A binder at this site must cover aromatic and aliphatic side chains scattered over loops, strands and a helix, while also accommodating an arginine and the polar groups among them. The target is a lipid/polyisoprenoid-binding YceI-like domain-containing protein from Burkholderiales, and the binder is a three-helix minibinder of 68 residues.

Target sequence: MFRKCLLLILCCTGMSGYAADKYIVDQEHTYSNFEYKHWGLSLQRGRFDRNSGSIELDMENKTGSLQIAIEADSINTGSDTFNNILRSTSFFNAEKYPKIFFQSNKLVFNEDKLVQVEGDLTIKDVTRKVTVDITQFDCRFMIIYLKRACGANGYTKILRSDYGVGRYVPFVSDEVTLSFSVEAIKE

Starting binder: GVTGREREMQRFAKATFLAYKGQLSEESIADFERMFKRLDELDAEGSEAADEEYAKLLKKITTIIFQL

Folding the sequences together gives this model.
């Protein structure tokens, strides 16, 4: 007779703020551009029109991740002839490799500004580490969406030969500058 | 049929390829050699379908060498 009530002190280990916010890429305001030299004479430009993905940002901890997909057949140089050749087996082989991927979990901040993203770029069946330098970054509440959104610009340089798409140097330069315009809206 | 202007362009493109062959990768050389050989085969065949394929392939070659 007499149960001793053991007082269980429930220690609520605080809900850690796993407050990575998820943003969905706004395809309408997102482009992937490329630049190369024609006979070393001038820079020629094209873009990929269809880009999708998701971005996780934890601005408190200055961490995040990205998963970006670029539709290889969305290549747009302003010339149907150029577009068809670049989609062909001579270059991107878009029928076999329909997507270019960029994946990262290494975001570098200076205070509240994203300044670099290190990640893996996959073109065709080749994956290489690249560093994207961020030249514009802003996140804020957007009245036009009634949601938080982020925008960024960045660039990196690659060699086409590192990805098995380096044919026809020197007519078409090996070095390519990739530049990005990205907007993403909080889910 | 394949036109004299098209054959003249093929000769110019091939001369350009040969002049720069030493700067091209083995893979690029093999591609051009196959494509130029295929142009000769299509010219010799002479069908309407062969003429159409010839024109497309010549445009591809000249775009790669001179335009891209």
């Amino acid at each position: 007779m007499f149960r001793k009530c053991l007082l269980l002190i429930l220690c609520c280990t605080g809900m850690s703020g796993y407050a990575a916010d998820k943003y969905i890429v706004d395809q309408e305001h997102t482009y992937s551009n490329f630049e190369y030299k024609h006979w070393g004479l001038s820079l020629q430009r094209g873009r990929f029109d269809r880009n999708s993905g998701s971005i996780e940002l934890d601005m408190e901890n200055k961490t995040g991740s990205l998963q970006i997909a670029i539709e290889a057949d969305s290549i747009n140089t302003g010339s149907d002839t150029f577009n068809n050749i670049l989609r062909s087996t001579s270059f991107f082989n878009a029928e076999k490799y329909p997507k270019i991927f960029f994946q990262s979990n290494k975001l570098v901040f200076n205070e509240d500004k994203l300044v670099q993203v290190e990640g893996d770029l996959t073109i065709k069946d080749v994956t290489r580490k690249v560093t994207v330098d961020i030249t514009q970054f802003d996140c804020r509440f957007m009245i036009i969406y009634l949601k938080r959104a982020c925008g960024a610009n960045g660039y990196t340089k690659i060699l086409r030969s590192d990805y098995g798409v380096g044919r026809y140097v020197p007519f078409v330069s090996d070095e390519v500058t990739l530049s990005f315009s990205v907007e993403a809206i909080k889910e | 049929g394949v036109t004299g202007r098209e054959r003249e362009m093929q000769r110019f493109a091939k001369a350009t390829f040969l002049a720069y062959k030493g700067q091209l990768s083995e893979e690029s050389i093999a591609d051009f050699e196959r494509m130029f050989k295929r142009l000769d085969e299509l010219d010799a065949e002479g069908s309407e379908a062969a003429d159409e394929e010839y024109a497309k392939l010549l445009k591809k070659i000249t775009t790669i060498i001179f335009q891209l």

All structures here are predicted, and all changes in binding are computed from them rather than measured. Mutations are always in the binder, and each trial modifies the running best and is compared with it.

Trial 1 makes F32L in helix 2, where the phenylalanine rests against the target's Y168 and F171. The mutation is predicted to be deleterious and is dropped. Leucine keeps Y168 but no longer reaches F171, and contacts shift around the binder's C-terminus. The smaller side chain probably bridges these aromatic rings less well.

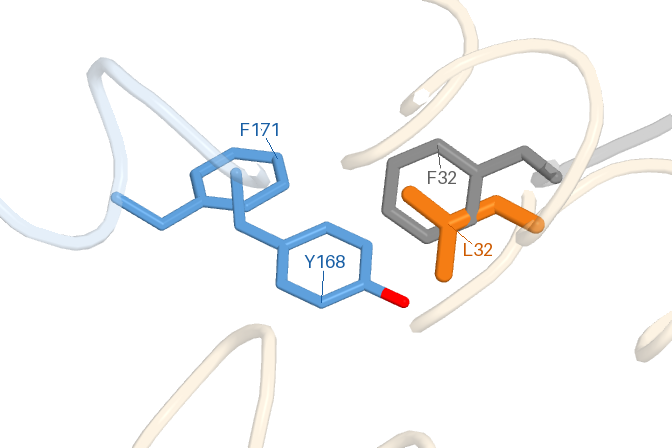
F32L beside target Y168 and F171, with the old side chain gray, the new one orange and target residues blue. Each close-up shows one of several predicted models, with close polar atoms joined by dashes; the description keeps to bonds found in a majority of the models.

Trial 2 makes Q67R at the end of helix 3, where the glutamine lies against target F82. The change is computed to be favorable and gives a new running best. Arginine lies against the same ring, so the contacts do not explain the gain.

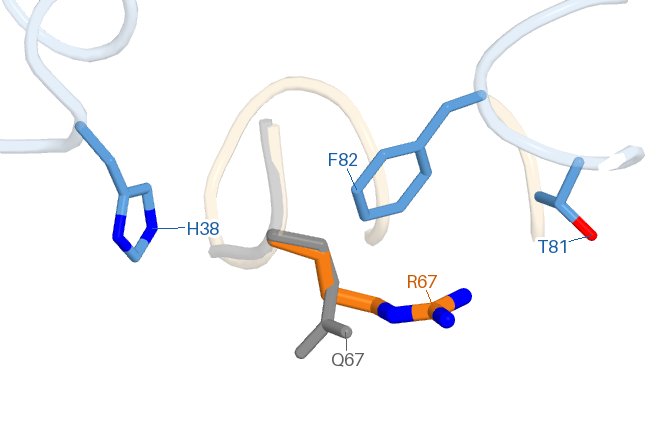
Q67R with target H38, T81 and F82.

Trial 3 combines G1Q, Y20N, I65M and R67I. Binder G1 has no stable contact, Y20 in helix 1 touches target W39 and F171, and R67 touches target F82. Binder I65 in helix 3 meets target F171 and hydrogen-bonds through its backbone to W39. The variant is expected to be a far weaker binder and is discarded. It cannot be placed reliably on the target. Losing the Y20 ring is a plausible cause, though it is not tested alone.

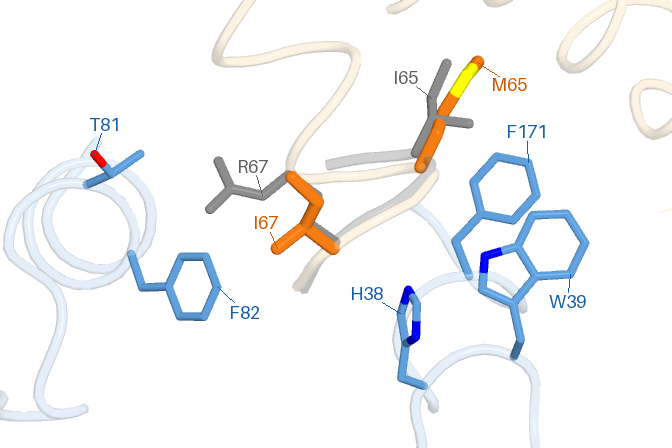
I65M and R67I with target H38, W39, F82 and F171.

Trial 4 pairs F66S with R67S. The backbone of binder F66 hydrogen-bonds to target H38, while R67 leans on target F82. The pair is predicted to be strongly deleterious and is not kept. No dependable complex emerges. Serine can make the same backbone bond, but adjacent serines may loosen the helix end that presents it.

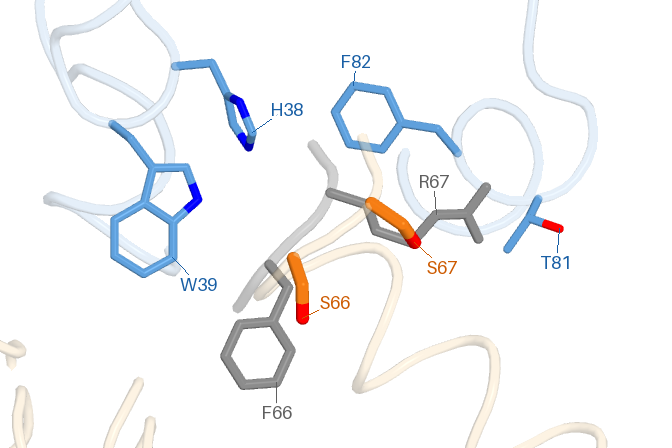
F66S and R67S near target H38, W39, T81 and F82.

Trial 5 introduces A55K, K59L, I65M and R67I along helix 3. Binder A55 has no lasting contact, K59 touches and hydrogen-bonds to target T81, I65 meets target W39 and F171, and R67 meets target F82. The set is computed to be unfavorable and is dropped. Binder K55 stays free, M65 and I67 keep the old partners, and L59 touches T81 without the hydrogen bond. Elsewhere, binder T16 and L24 lose target W39 and Y168, respectively, suggesting a less snug fit that cannot be assigned to one mutation.

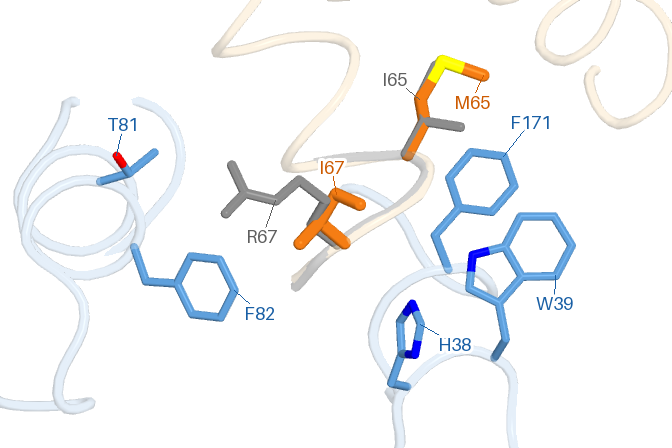
I65M and R67I among target W39, T81, F82 and F171.

Trial 6 makes K60L in helix 3, where the lysine lies on target I85 and hydrogen-bonds to S90. The mutation is predicted to be neutral, so lysine stays. Leucine retains I85 and gives up the hydrogen bond, which may be worth little when water can replace it.

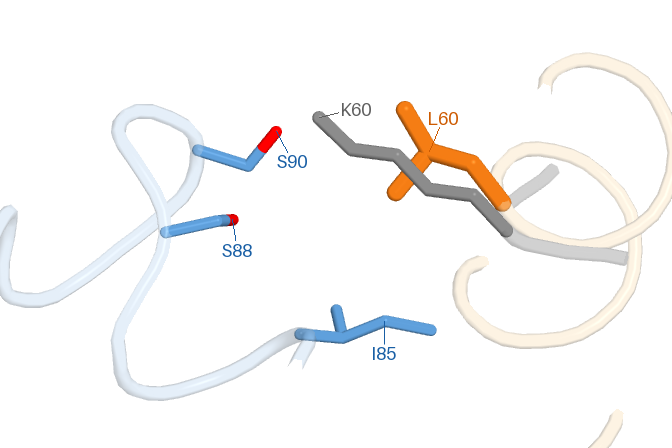
K60L with target I85, S88 and S90.

Trial 7 combines D31E and K60R. Binder D31 in helix 2 nestles against target R167 and Y168, forming a salt bridge to the first and a hydrogen bond to the second, while K60 meets target I85 and S90. The pair is computed to be highly unfavorable and is set aside. The binder's placement becomes uncertain. Both charges are conserved, so geometry is the likelier problem, perhaps because glutamate carries its carboxylate too far, although K60R may contribute.

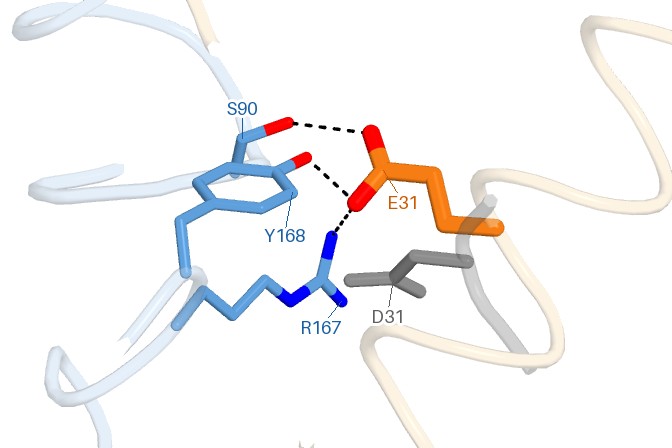
D31E with target S90, R167 and Y168.

Trial 8 makes S28Y in helix 2. The serine sits against target Y168 and hydrogen-bonds to its backbone. The variant is expected to be a much weaker binder, and serine is retained. No credible bound arrangement is found. A tyrosine ring probably cannot fit so close to the target's main chain, nor put its hydroxyl where serine's was.

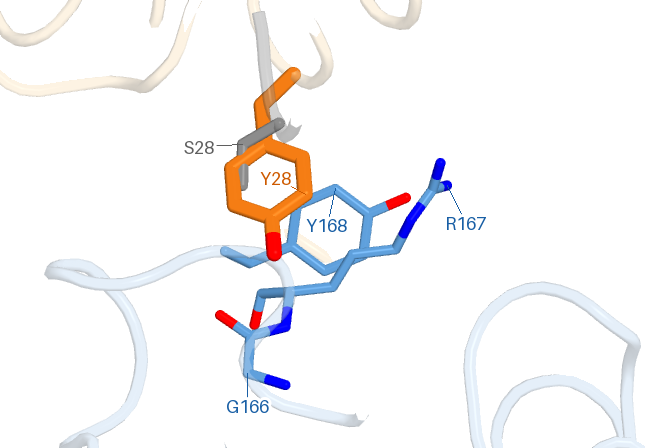
S28Y beside target G166, R167 and Y168.

Trial 9 pairs Q23Y with L68Q. Binder Q23 in helix 1 touches target P170, and the terminal L68 lies among target F82, L86, F91 and V172. The pair is predicted to be strongly deleterious and is dropped. The new contacts are too uncertain to read. A polar amide in that hydrophobic cluster is likely to be costly, but the tyrosine may share responsibility.

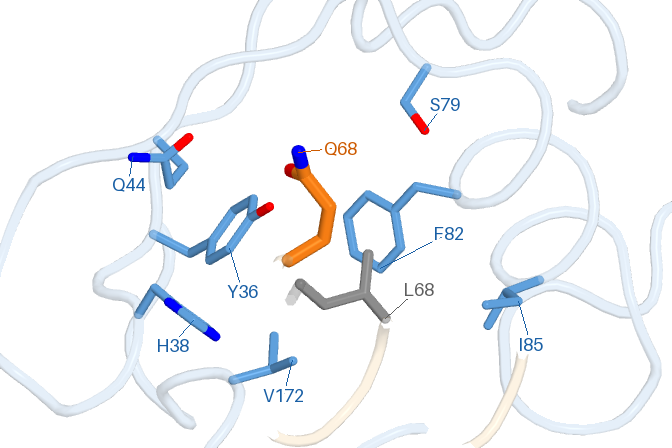
L68Q with target Y36, F82, I85 and V172.

Trial 10 combines Q23Y with R67W, replacing residues that touch target P170 and F82, respectively. The result is computed to be highly unfavorable and is not kept. The complex is poorly defined, and either bulky ring could crowd the interface. Its overlap with trial 9 casts suspicion on Q23Y without isolating it.

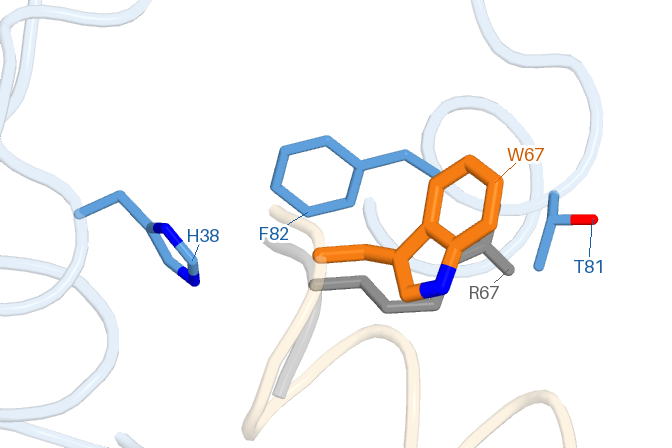
R67W near target H38, T81 and F82.

Trial 11 makes F32L and L68R. Binder F32 spans target Y168 and F171, and L68 occupies the cluster around target F82. The variant is expected to be a weaker binder and is discarded. L32 again misses F171, and R68 finds no stable partner. Binder R67 picks up target H38, while K59 and K60 lose their hydrogen bonds. A charge probably suits the cluster poorly, though F32L alone is already predicted to cost binding.

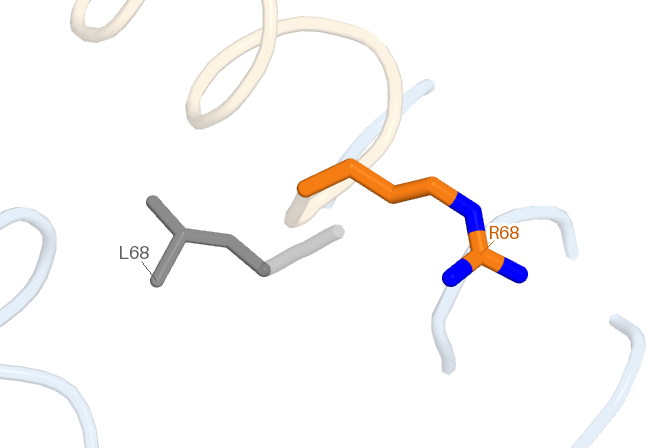
L68R, with the old binder laid onto the new pose and no target residue near enough to draw.

Trial 12 pairs R67G with L68M, where both old side chains touch target F82 and the leucine also reaches L86, F91 and V172. The pair is predicted to be severely deleterious and is dropped. No trustworthy binding mode appears. Flexible glycine may fray the helix end that positions the terminal residue.

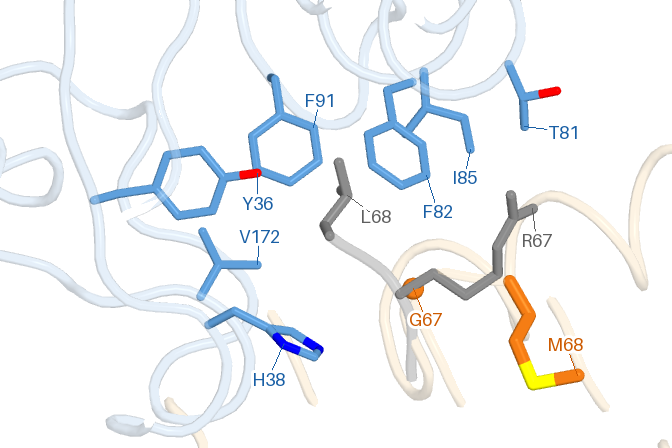
R67G and L68M laid onto the earlier design's pose, with target Y36, F82, F91 and V172.

Trial 13 makes K60E, reversing the charge that sits by target I85 and S90. Computed binding is essentially unchanged, and the running best stands. Glutamate keeps I85 and loses the bond to S90. Together with K60L, this suggests that neither the charge nor that bond matters much here.

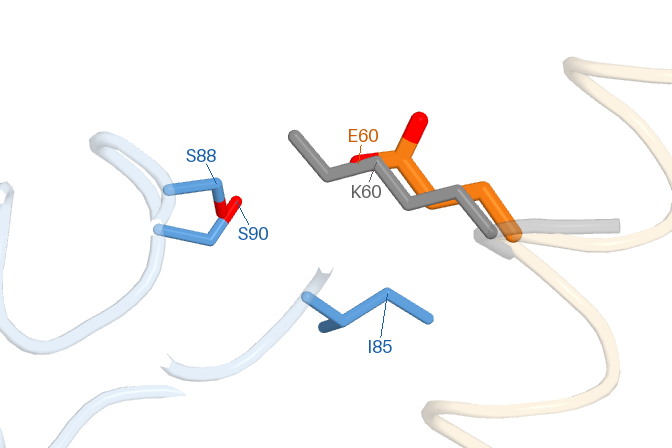
K60E beside target I85, S88 and S90.

Trial 14 combines T62K and L68M. Binder T62 in helix 3 has no consistent contact, while L68 touches target F82, L86, F91 and V172. The variant is expected to be a stronger binder and becomes the running best. K62 remains off the interface. M68 exchanges target L86 for I85 and makes a backbone hydrogen bond to Y36, as leucine did in the starting design. Binder K59 and K60 lose their hydrogen bonds, and R67 leaves target F82. Flexible methionine may settle better into the cluster, or lysine may stabilize the helix better than threonine. Methionine is evidently tolerated, which points toward glycine as the difficulty in trial 12.

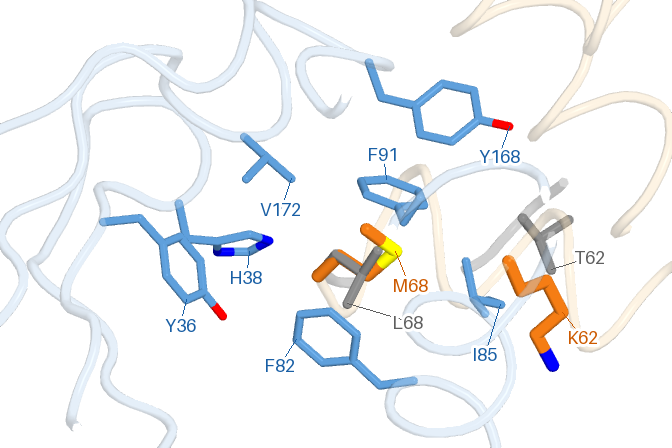
T62K and L68M with target Y36, F82, I85, F91 and V172.

Trial 15 introduces Q23R, F32L, K60V and R67D. Binder Q23 touches target P170, F32 spans target Y168 and F171, K60 lies on target I85, and R67 now hydrogen-bonds to the backbone of target T77. The set is predicted to be beneficial and is carried forward as the running best. R23 keeps P170, V60 keeps I85, L32 holds only Y168, and D67 just grazes target H38. Binder M68 trades target F91 for Y168. The contacts offer no clear explanation. Because F32L was unfavorable alone, the other changes probably offset its cost or alter its surroundings.

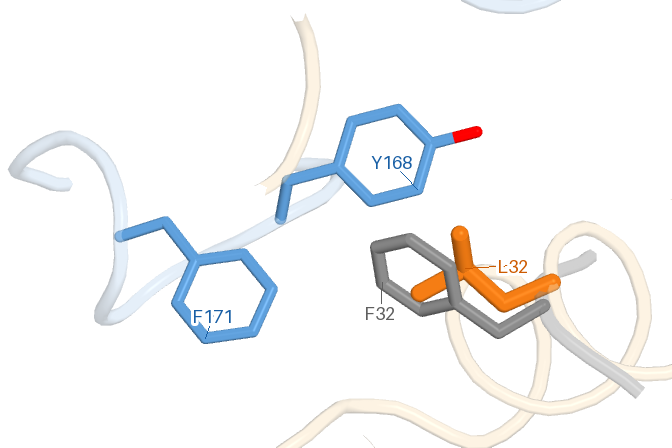
F32L with target Y168 and F171.

Trial 16 makes R23M, L32Y, K59I and I64N. Binder R23 touches target P170, K59 touches target T81, and both L32 and I64 press against target Y168. The set is computed to be highly unfavorable and is dropped. The binder has no well-supported position. Replacing hydrophobic I64 with polar asparagine, a poor helix former, is a reasonable suspect, though the other mutations cannot be excluded.

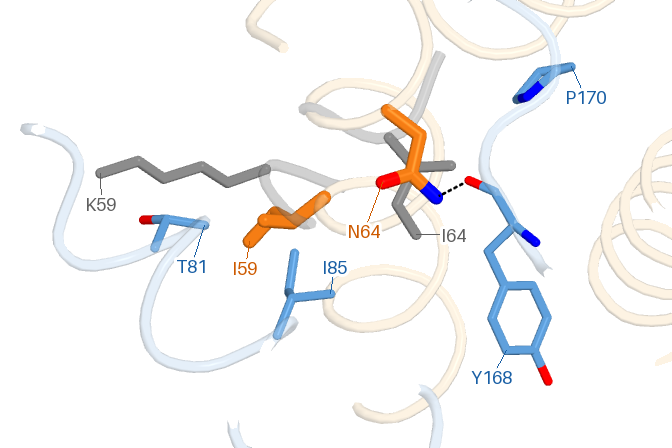
K59I and I64N with target T81, I85, Y168 and P170.

Trial 17 combines E27Q, F66I, D67G and M68R. Binder E27 in helix 2 lies against target R167, the F66 backbone bonds to target H38, and D67 brushes that histidine. Binder M68 touches target F82, Y168 and V172, with a backbone bond to Y36. The variant is expected to be a far weaker binder and is discarded. Its interface cannot be resolved. Glycine at 67 and arginine at 68 each appeared in earlier unfavorable variants, so a loosened helix end and a charge facing the hydrophobic cluster are plausible causes.

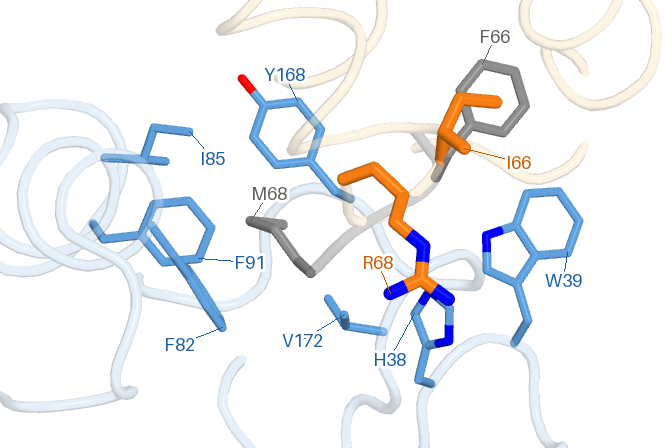
F66I and M68R laid onto the earlier design's pose, with target H38, W39, F82, Y168 and V172.

The best design overall comes from trial 15 and is predicted to be a far stronger binder than the start, from which it differs by Q23R, F32L, K60V, T62K, Q67D and L68M.

Final binder: GVTGREREMQRFAKATFLAYKGRLSEESIADLERMFKRLDELDAEGSEAADEEYAKLLKVIKTIIFDM

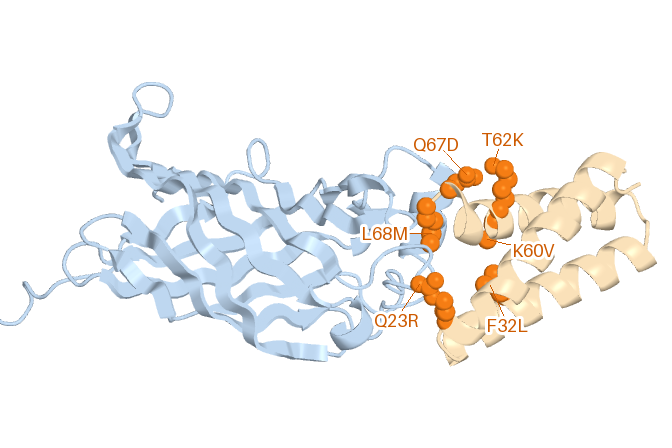
The final complex, with the target pale blue, the binder pale orange and side chains that differ from the start as orange spheres.

The predictions favor a binder that covers the target's aromatic loop residues with nonpolar surface. Binder T16 and Y20 cover target W39; Y20, L24 and I65 cover target F171; and L24, L32 and I64 surround target Y168. At binder position 32, phenylalanine is preferred in the only isolated comparison, although the best design carries leucine. Nearby, the favored polar residues are short: binder S28 against the target backbone, and probably D31 reaching target R167 and Y168.

Along helix 3, binder K59, V60 and T63 meet the target helix bearing T81, F82 and I85, and the backbone at binder positions 65, 66 and 68 bonds to target W39, H38 and Y36. Position 68 is best served by a hydrophobic side chain such as methionine or leucine, whereas position 60 accepts varied chemistry and position 67 carries either charge in improved designs. The predictions argue most directly against bulk at 28. With less certainty, because these mutations came in groups, they also discourage polar or charged residues at 68, glycine or serine at the end of helix 3, tyrosine at 23, and asparagine at 20 or 64.